The target, a fibronectin type-III domain-containing protein from Sphingobacterium: MNIKQQALGGFKRASDEAVLAKGKTVLLAMTNNPNFENPNPALAALVEVVDTYEQKLSVARWRRRSTEDTTIKNEARNAVEKMLKRLAFYVTHAADGSLSVLLSSGFDVSGLPQKKDAPTGVTGVNLRDGGQSGQMRLDFDKNKLAKIYEYQICEVDSRGLPGEWNEGYITTSSRHNVIAPLTFLQCYGVRVRAINGYGRSEWSEIVIHVVR

The starting design, a 69-residue minibinder: MTEEEADQFLEEAHKLYMLYGQDNPEAKRIFFRMLELAPNPEDPEDQEEFLKAFEEYKELAKKLKEEQQ

Computed backbone of the complex, before any changes:
Amino acid sequence: MNIKQQALGGFKRASDEAVLAKGKTVLLAMTNNPNFENPNPALAALVEVVDTYEQKLSVARWRRRSTEDTTIKNEARNAVEKMLKRLAFYVTHAADGSLSVLLSSGFDVSGLPQKKDAPTGVTGVNLRDGGQSGQMRLDFDKNKLAKIYEYQICEVDSRGLPGEWNEGYITTSSRHNVIAPLTFLQCYGVRVRAINGYGRSEWSEIVIHVVR
Amino acid sequence: MTEEEADQFLEEAHKLYMLYGQDNPEAKRIFFRMLELAPNPEDPEDQEEFLKAFEEYKELAKKLKEEQQ
């Protein structure tokens, strides 16, 4: 194949968090890297725009945020993306066809086979009272790699120690999972994992709730 | 010249590099010159030198394309 590999400096449908994470990954990979002695744009400039973006993203995620806060965050994101784009051009030319140099940059590289991965861990696990006594409601963040989720329930003893996990339940939904029937005033623990055709995530943190 | 216009020229030079300029030290030298001159201030001298470097890059790419024929 005559298609040359390059560092990918663009973002398609990337979340704000993904852009921030990429900026930090590239900074970490290129700082004190002998493959890249004179990066342009300078890494000090990238540090500044990434730090600014992180600060503005934090403000834009606050529930008291304004429309102006979101606009300022978008401008900071754009500065990071522009700088990463120029830096990706630099990296591609500096590597001049060397895959090992490209990979050392922290950028994604064009033309590599994409690994198929098991899902990442489930986050945002939350238990609350269900609609009736003796019920709990389980919600968690949707996992984009998951095809299904498994959750397990245990009783928590008077010392706060988890007992044995049950067989578990399978669901395709990250929201509105009702767990019933449960014993009034009993403390329960729940854990969740994501599953796809390539594997299973680790179990989530255990979340504890007293049934009412 | 705006920052967006400079990025457009850099992107065009990069496309030419991917087609014709790999393994050529002169292509690398000119592209790094463009990066150094890419206007962050609108200095007319830097802008003039940047555009001259881009024209030099295009001429190099034409020569390299002909050599691949």

The site centres on a helical stretch of the target, with basic K82, K85 and R86 followed by F89, Y90, T92, H93 and A94. Target loops add K4, Q6, N40 and D96. The binder meets this surface with its first two helices, setting acidic side chains against the basic patch and mostly nonpolar ones against the rings. All structures and outcomes here are computed, with nothing measured in a laboratory.

## Variant 1: E3L, Q22R, F32V

For E3L, Q22R and F32V, predicted binding is far lower than for the starting design. Binder F32, in helix 2, originally rests on target Y90, H93 and A94, while binder Q22 meets target K4 and binder E3 is peripheral. Valine may be too small to replace the ring, but the variant has no reliable pose to confirm this.

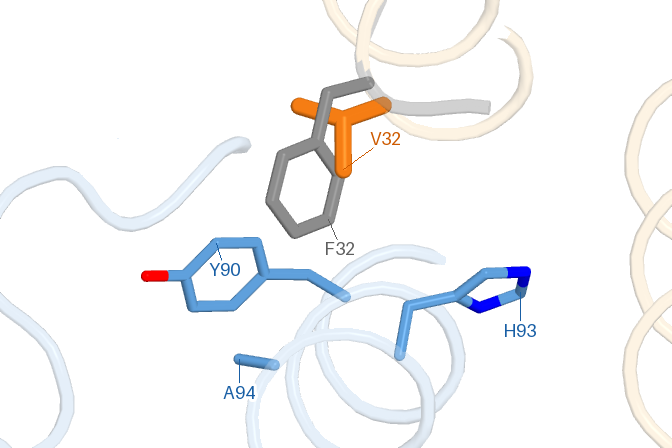
F32V overlaid on the earlier pose near target Y90, H93 and A94, with the old side chain gray, the new one orange and target residues blue. These views use one predicted model apiece and draw its polar contacts as dashes; some don't hold up in repeat predictions, and the text doesn't count them.

## Variant 2: K15N, Y17W

K15N with Y17W is expected to strengthen binding, and both are carried forward. Binder position 15 makes no lasting contact either way. Nearby in helix 1, tryptophan keeps the tyrosine's contact with target H93, leaves T92, and lies against D96 instead of hydrogen-bonding to it. Binder H14 gains target H93 and binder K28 forms a salt bridge with target D96, which may outweigh binder M18's lost backbone hydrogen bond to target K4.

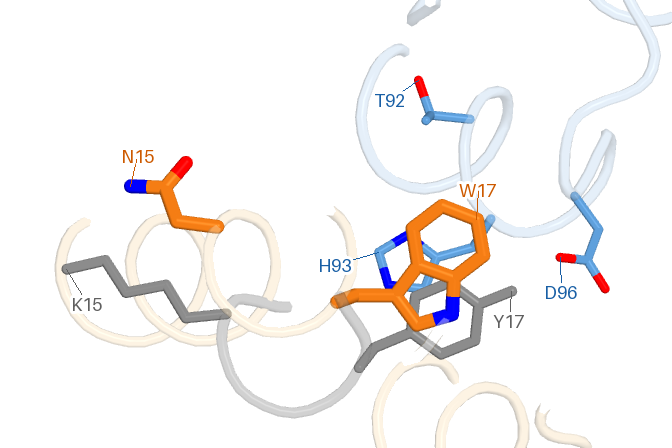
Y17W and K15N, with target T92, H93 and D96.

## Variant 3: E3Y, A38W

With E3Y and A38W, modelled engagement fades sharply, and both are dropped. Binder Y3 finds no steady partner. The bulky W38 in helix 2 presses on target R86, which loses its salt bridge with binder D7 and its packing with binder L10. The tryptophan may draw that arginine away from better partners.

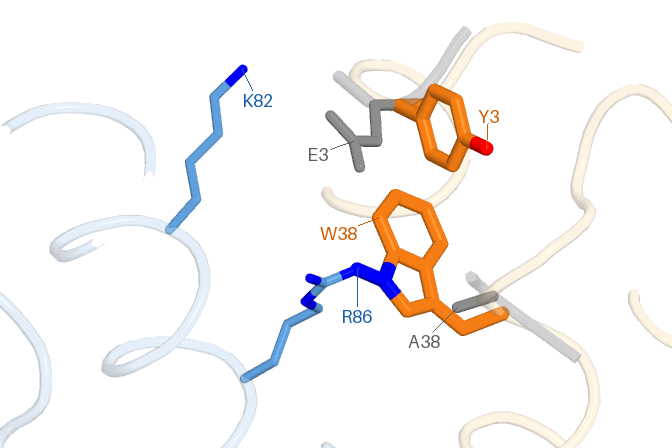
A38W and E3Y, with target K82 and R86.

## Variant 4: L19M, F31N

The L19M and F31N variant is predicted to bind much less strongly than the best design so far, and cannot be placed with confidence. Binder L19 only grazes target K4, whereas binder F31 sits against target F89 and H93. A small polar amide in that aromatic cluster is the likelier cause.

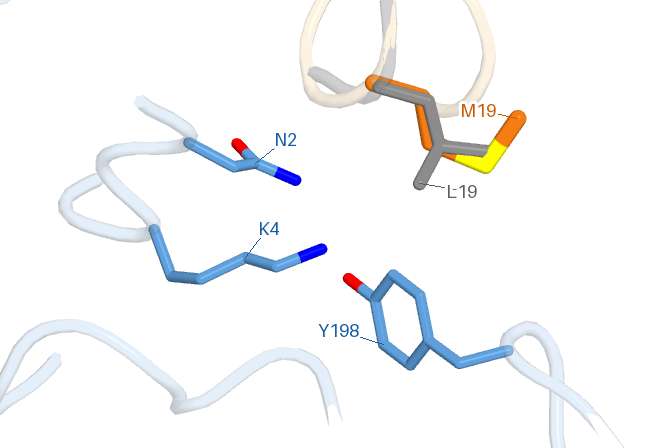
L19M overlaid on the earlier pose, with target N2, K4 and Y198.

## Variant 5: E11F, H14K

Computationally, the binder carrying E11F and H14K compares very unfavorably with the best design so far, and its pose is uncertain. Phenylalanine cannot keep binder E11's salt bridge with target K85. Lysine removes the binder H14 ring, which hydrogen-bonds to target Q6 and fits against F89, T92 and H93. Either loss could account for the result.

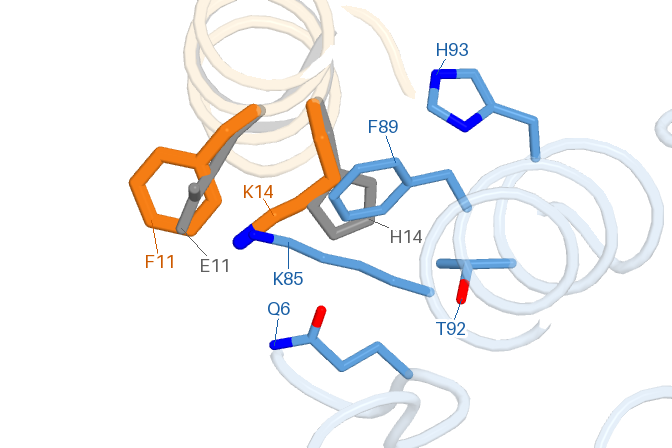
H14K and E11F overlaid on the earlier pose, with target Q6, K85, F89, T92 and H93.

## Variant 6: D23Q, L35Y, Q68A

For D23Q, L35Y and Q68A, predicted binding is far lower. Beforehand, binder D23 has a backbone hydrogen bond with target D96, binder L35 lies on target N40 and Y90, and binder Q68 touches target M1. Tyrosine may crowd the leucine's space, but without a dependable pose the cause stays open.

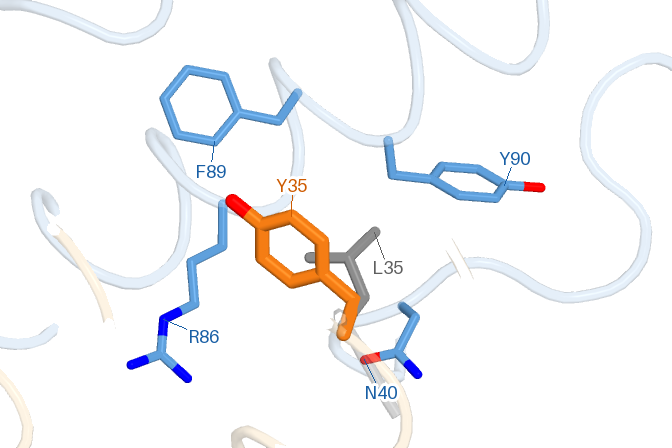
L35Y overlaid on the earlier pose, with target N40, R86, F89 and Y90.

## Variant 7: D23H, K28S

D23H with K28S is expected to weaken binding. In the binder's loop, histidine removes a like charge beside target D96 and adds a hydrogen bond and packing there. Serine, however, gives up binder K28's salt bridge to the same residue, and binder F32 loses target A94. These losses appear to outweigh the gains.

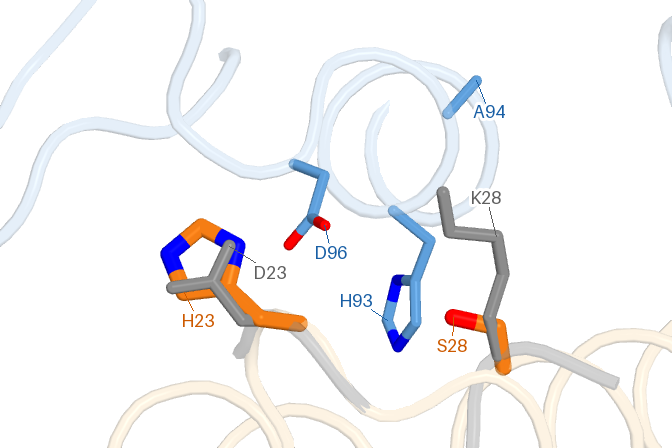
D23H and K28S, with target H93, A94 and D96.

## Variant 8: D7V, L35S, E36S

With D7V, L35S and E36S, modelled engagement fades. Binder V7 rests against target K85 and R86 but cannot form the aspartate's salt bridge to R86. Binder S35 loses the leucine's packing on target N40 and Y90, while binder position 36 stays marginal. Lost charge pairing and lost nonpolar bulk may both contribute.

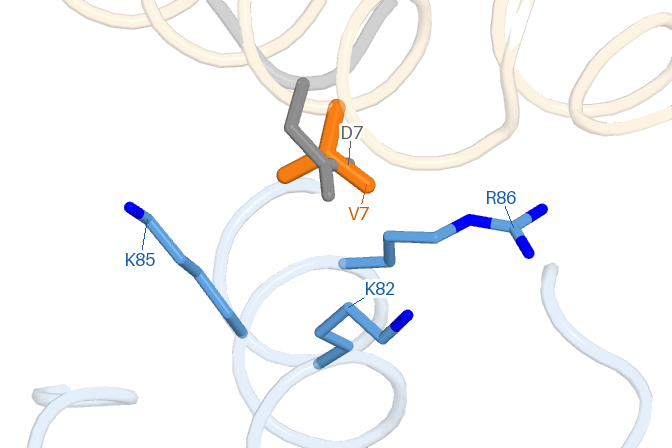
D7V, with target K82, K85 and R86.

## Variant 9: E3D, L19Y

The E3D and L19Y variant is predicted to bind less strongly than the best design so far. Binder D3, like the glutamate, only brushes target K82 and R86. Binder position 19 trades a faint touch on target K4 for packing on M1. These contacts do not explain the decline.

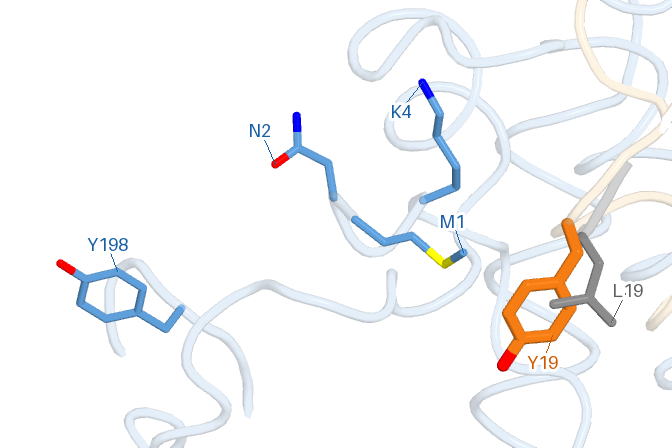
L19Y, with target M1, N2, K4 and Y198.

## Variant 10: E11A, W17Y

Computationally, the binder carrying E11A and W17Y compares unfavorably with the best design so far. Alanine still touches target F89 but forfeits the salt bridge to K85, and binder E4 loses its own to target K82. Tyrosine keeps target H93 and regains the hydrogen bond to D96. Weaker charge pairing is a plausible cause, as is the smaller ring.

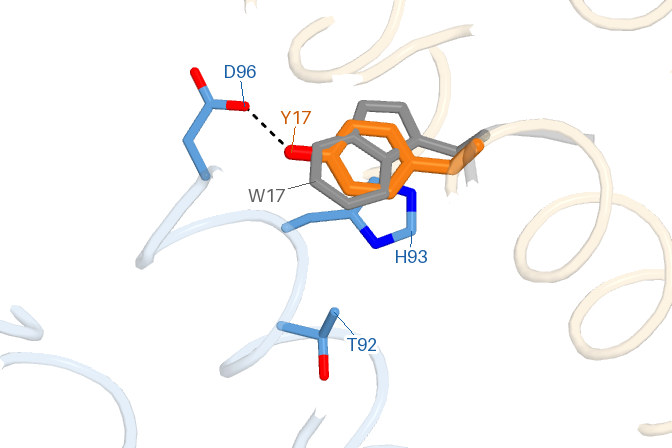
W17Y, with target T92, H93 and D96.

## Variant 11: E3D, L19K, P39R

For E3D, L19K and P39R, predicted binding is higher, and all three are carried forward. Binder D3 now makes a salt bridge and a backbone hydrogen bond with target R86, which also gains a backbone hydrogen bond with binder A38. Binder R39, replacing a barely engaged proline, hydrogen-bonds to target N40, as does binder E36. Binder K19 has no steady partner. E3D forms no such bridge in variant 9, so its effect seems to depend on context, perhaps on helix 2 settling differently without proline.

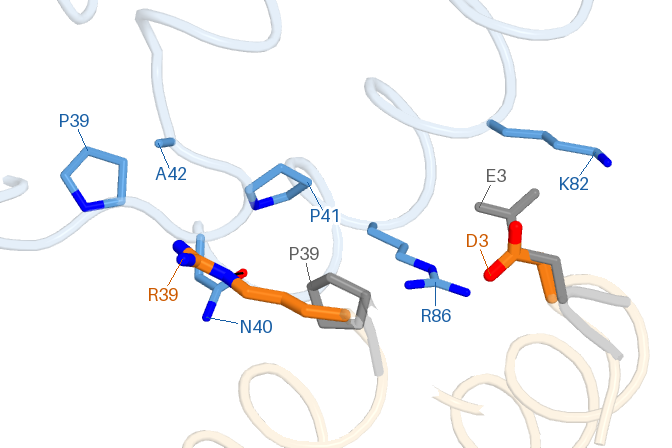
Binder P39R and E3D, with target P39, N40, P41, A42, K82 and R86.

## Variant 12: Q47A, Y57R

Q47A with Y57R is expected to strengthen binding, and both helix 3 mutations are kept. Neither new side chain holds a target contact, and binder Y57's hydrogen bond to target H93 disappears. Binder K28 shifts its packing from target D96 to H93, while binder W17 and D23 also lose interactions with target D96. The contacts offer no clear reason for the gain.

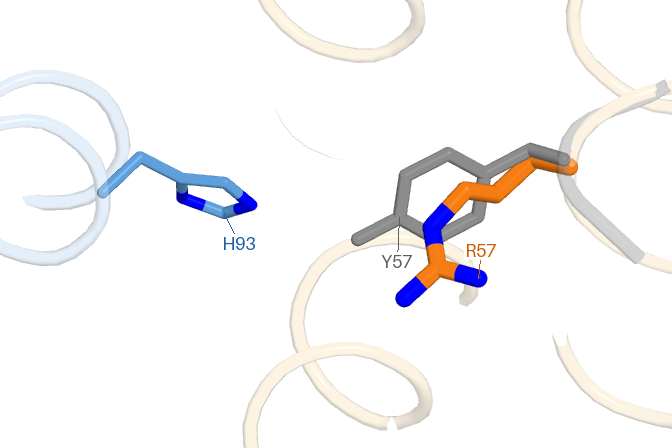
Y57R, with target H93.

## Variant 13: H14Q, W17Y, R39E

With H14Q, W17Y and R39E, modelled engagement fades. Binder Q14 and Y17 keep their predecessors' contacts, and binder E39 hydrogen-bonds to target N40, which the arginine by now only skims. Elsewhere, binder E4 and E11 lose their salt bridges to target K82 and K85, and binder L35 leaves target N40. Locally conservative mutations may thus shift the wider interface.

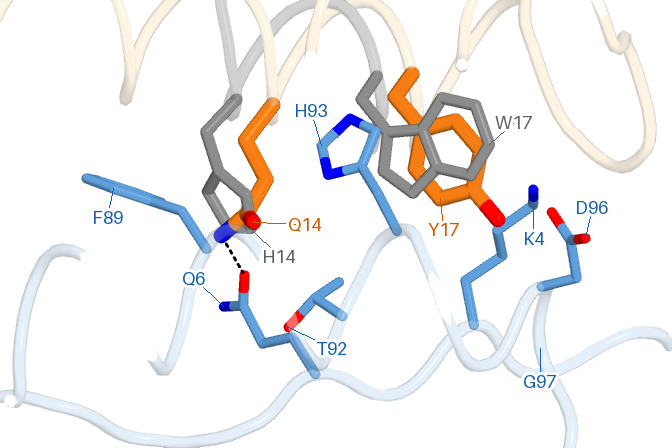
H14Q and W17Y, with target residues including Q6, F89, T92, H93 and D96.

## Variant 14: W17T, F31Y

The W17T and F31Y variant is predicted to bind much less strongly than the best design so far, with no trustworthy pose. Both original binder rings contact target H93. Threonine removes one, and tyrosine adds a hydroxyl to the other beside target F89, where it may lack room or a polar partner.

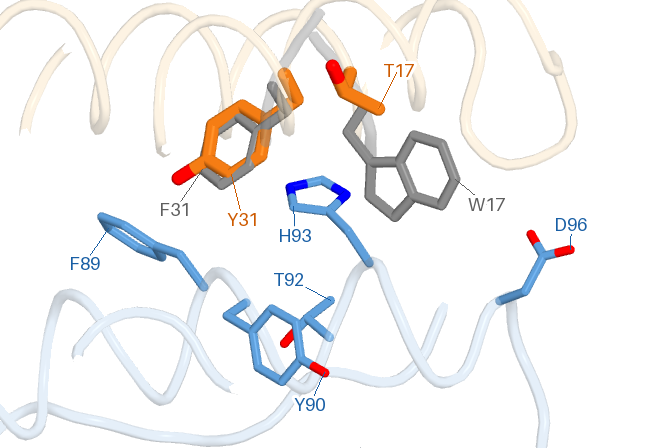
F31Y and W17T, with target F89, Y90, T92, H93 and D96.

## Variant 15: H14F, F32D, A38G

Computationally, the binder carrying H14F, F32D and A38G compares very unfavorably with the best design so far, and its placement is unresolved. Phenylalanine cannot make binder H14's hydrogen bond to target Q6. Aspartate puts a charge where binder F32 covers target Y90, H93 and A94, and glycine may loosen helix 2 near target R86. Any of these could contribute.

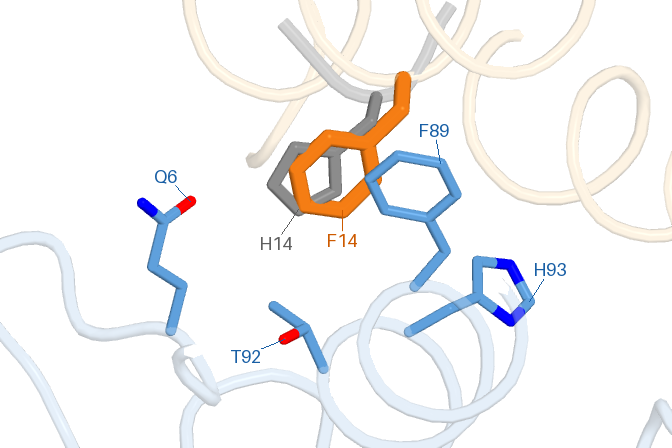
H14F, with target Q6, F89, T92 and H93.

## Variant 16: H14N, K28N

For H14N and K28N, predicted binding is far lower. Binder N14 keeps the hydrogen bond to target Q6 but no longer reaches T92. Binder N28 hydrogen-bonds to the target H93 backbone but lacks the salt bridge to D96, and binder L35 leaves target N40. Although binder W17 gains target T92 and D96, new neutral contacts seem not to compensate, as in variant 7.

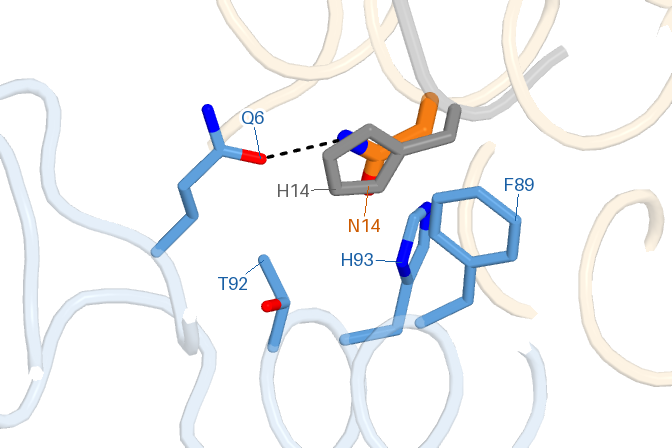
H14N, with target Q6, F89, T92 and H93.

## Final design

The best design overall is variant 12, which carries E3D, K15N, Y17W, L19K, P39R, Q47A and Y57R. It is predicted to bind far better than the start, with a confidently modelled interface.

Its sequence: MTDEEADQFLEEAHNLWMKYGQDNPEAKRIFFRMLELARNPEDPEDAEEFLKAFEERKELAKKLKEEQQ

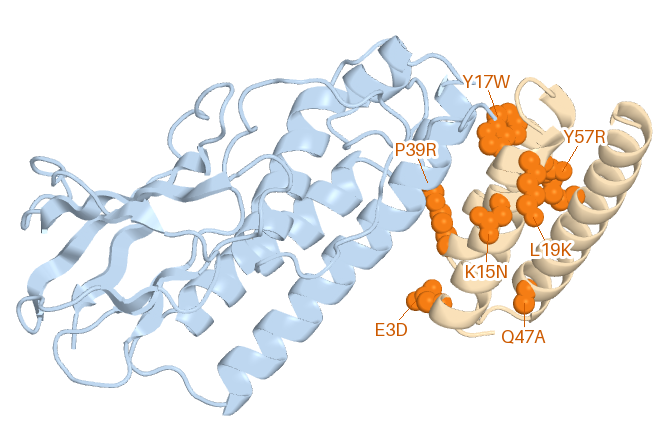
The final complex, with the target pale blue, the binder pale orange and side chains that differ from the start as orange spheres.

## What this target wants

Every variant combines mutations, so preferences at single positions are inferences. The predictions favor a nonpolar core over target F89, Y90 and H93, built from binder phenylalanines at 31 and 32, leucines at 10 and 35, and tryptophan at 17. They also favor histidine at binder position 14, which combines ring packing with a hydrogen bond to target Q6.

Around this core, they favor complementary charge. Acidic binder residues 3, 4, 7 and 11 pair with target K82, K85 and R86, and binder K28 pairs with target D96. A small alanine at binder position 38 appears to leave target R86 free for its partners.

The predictions argue against shrinking the core side chains or making them more polar, replacing binder H14, adding bulk at binder positions 35 or 38, and neutralizing binder D7, E11 or K28, even when new contacts appear in exchange.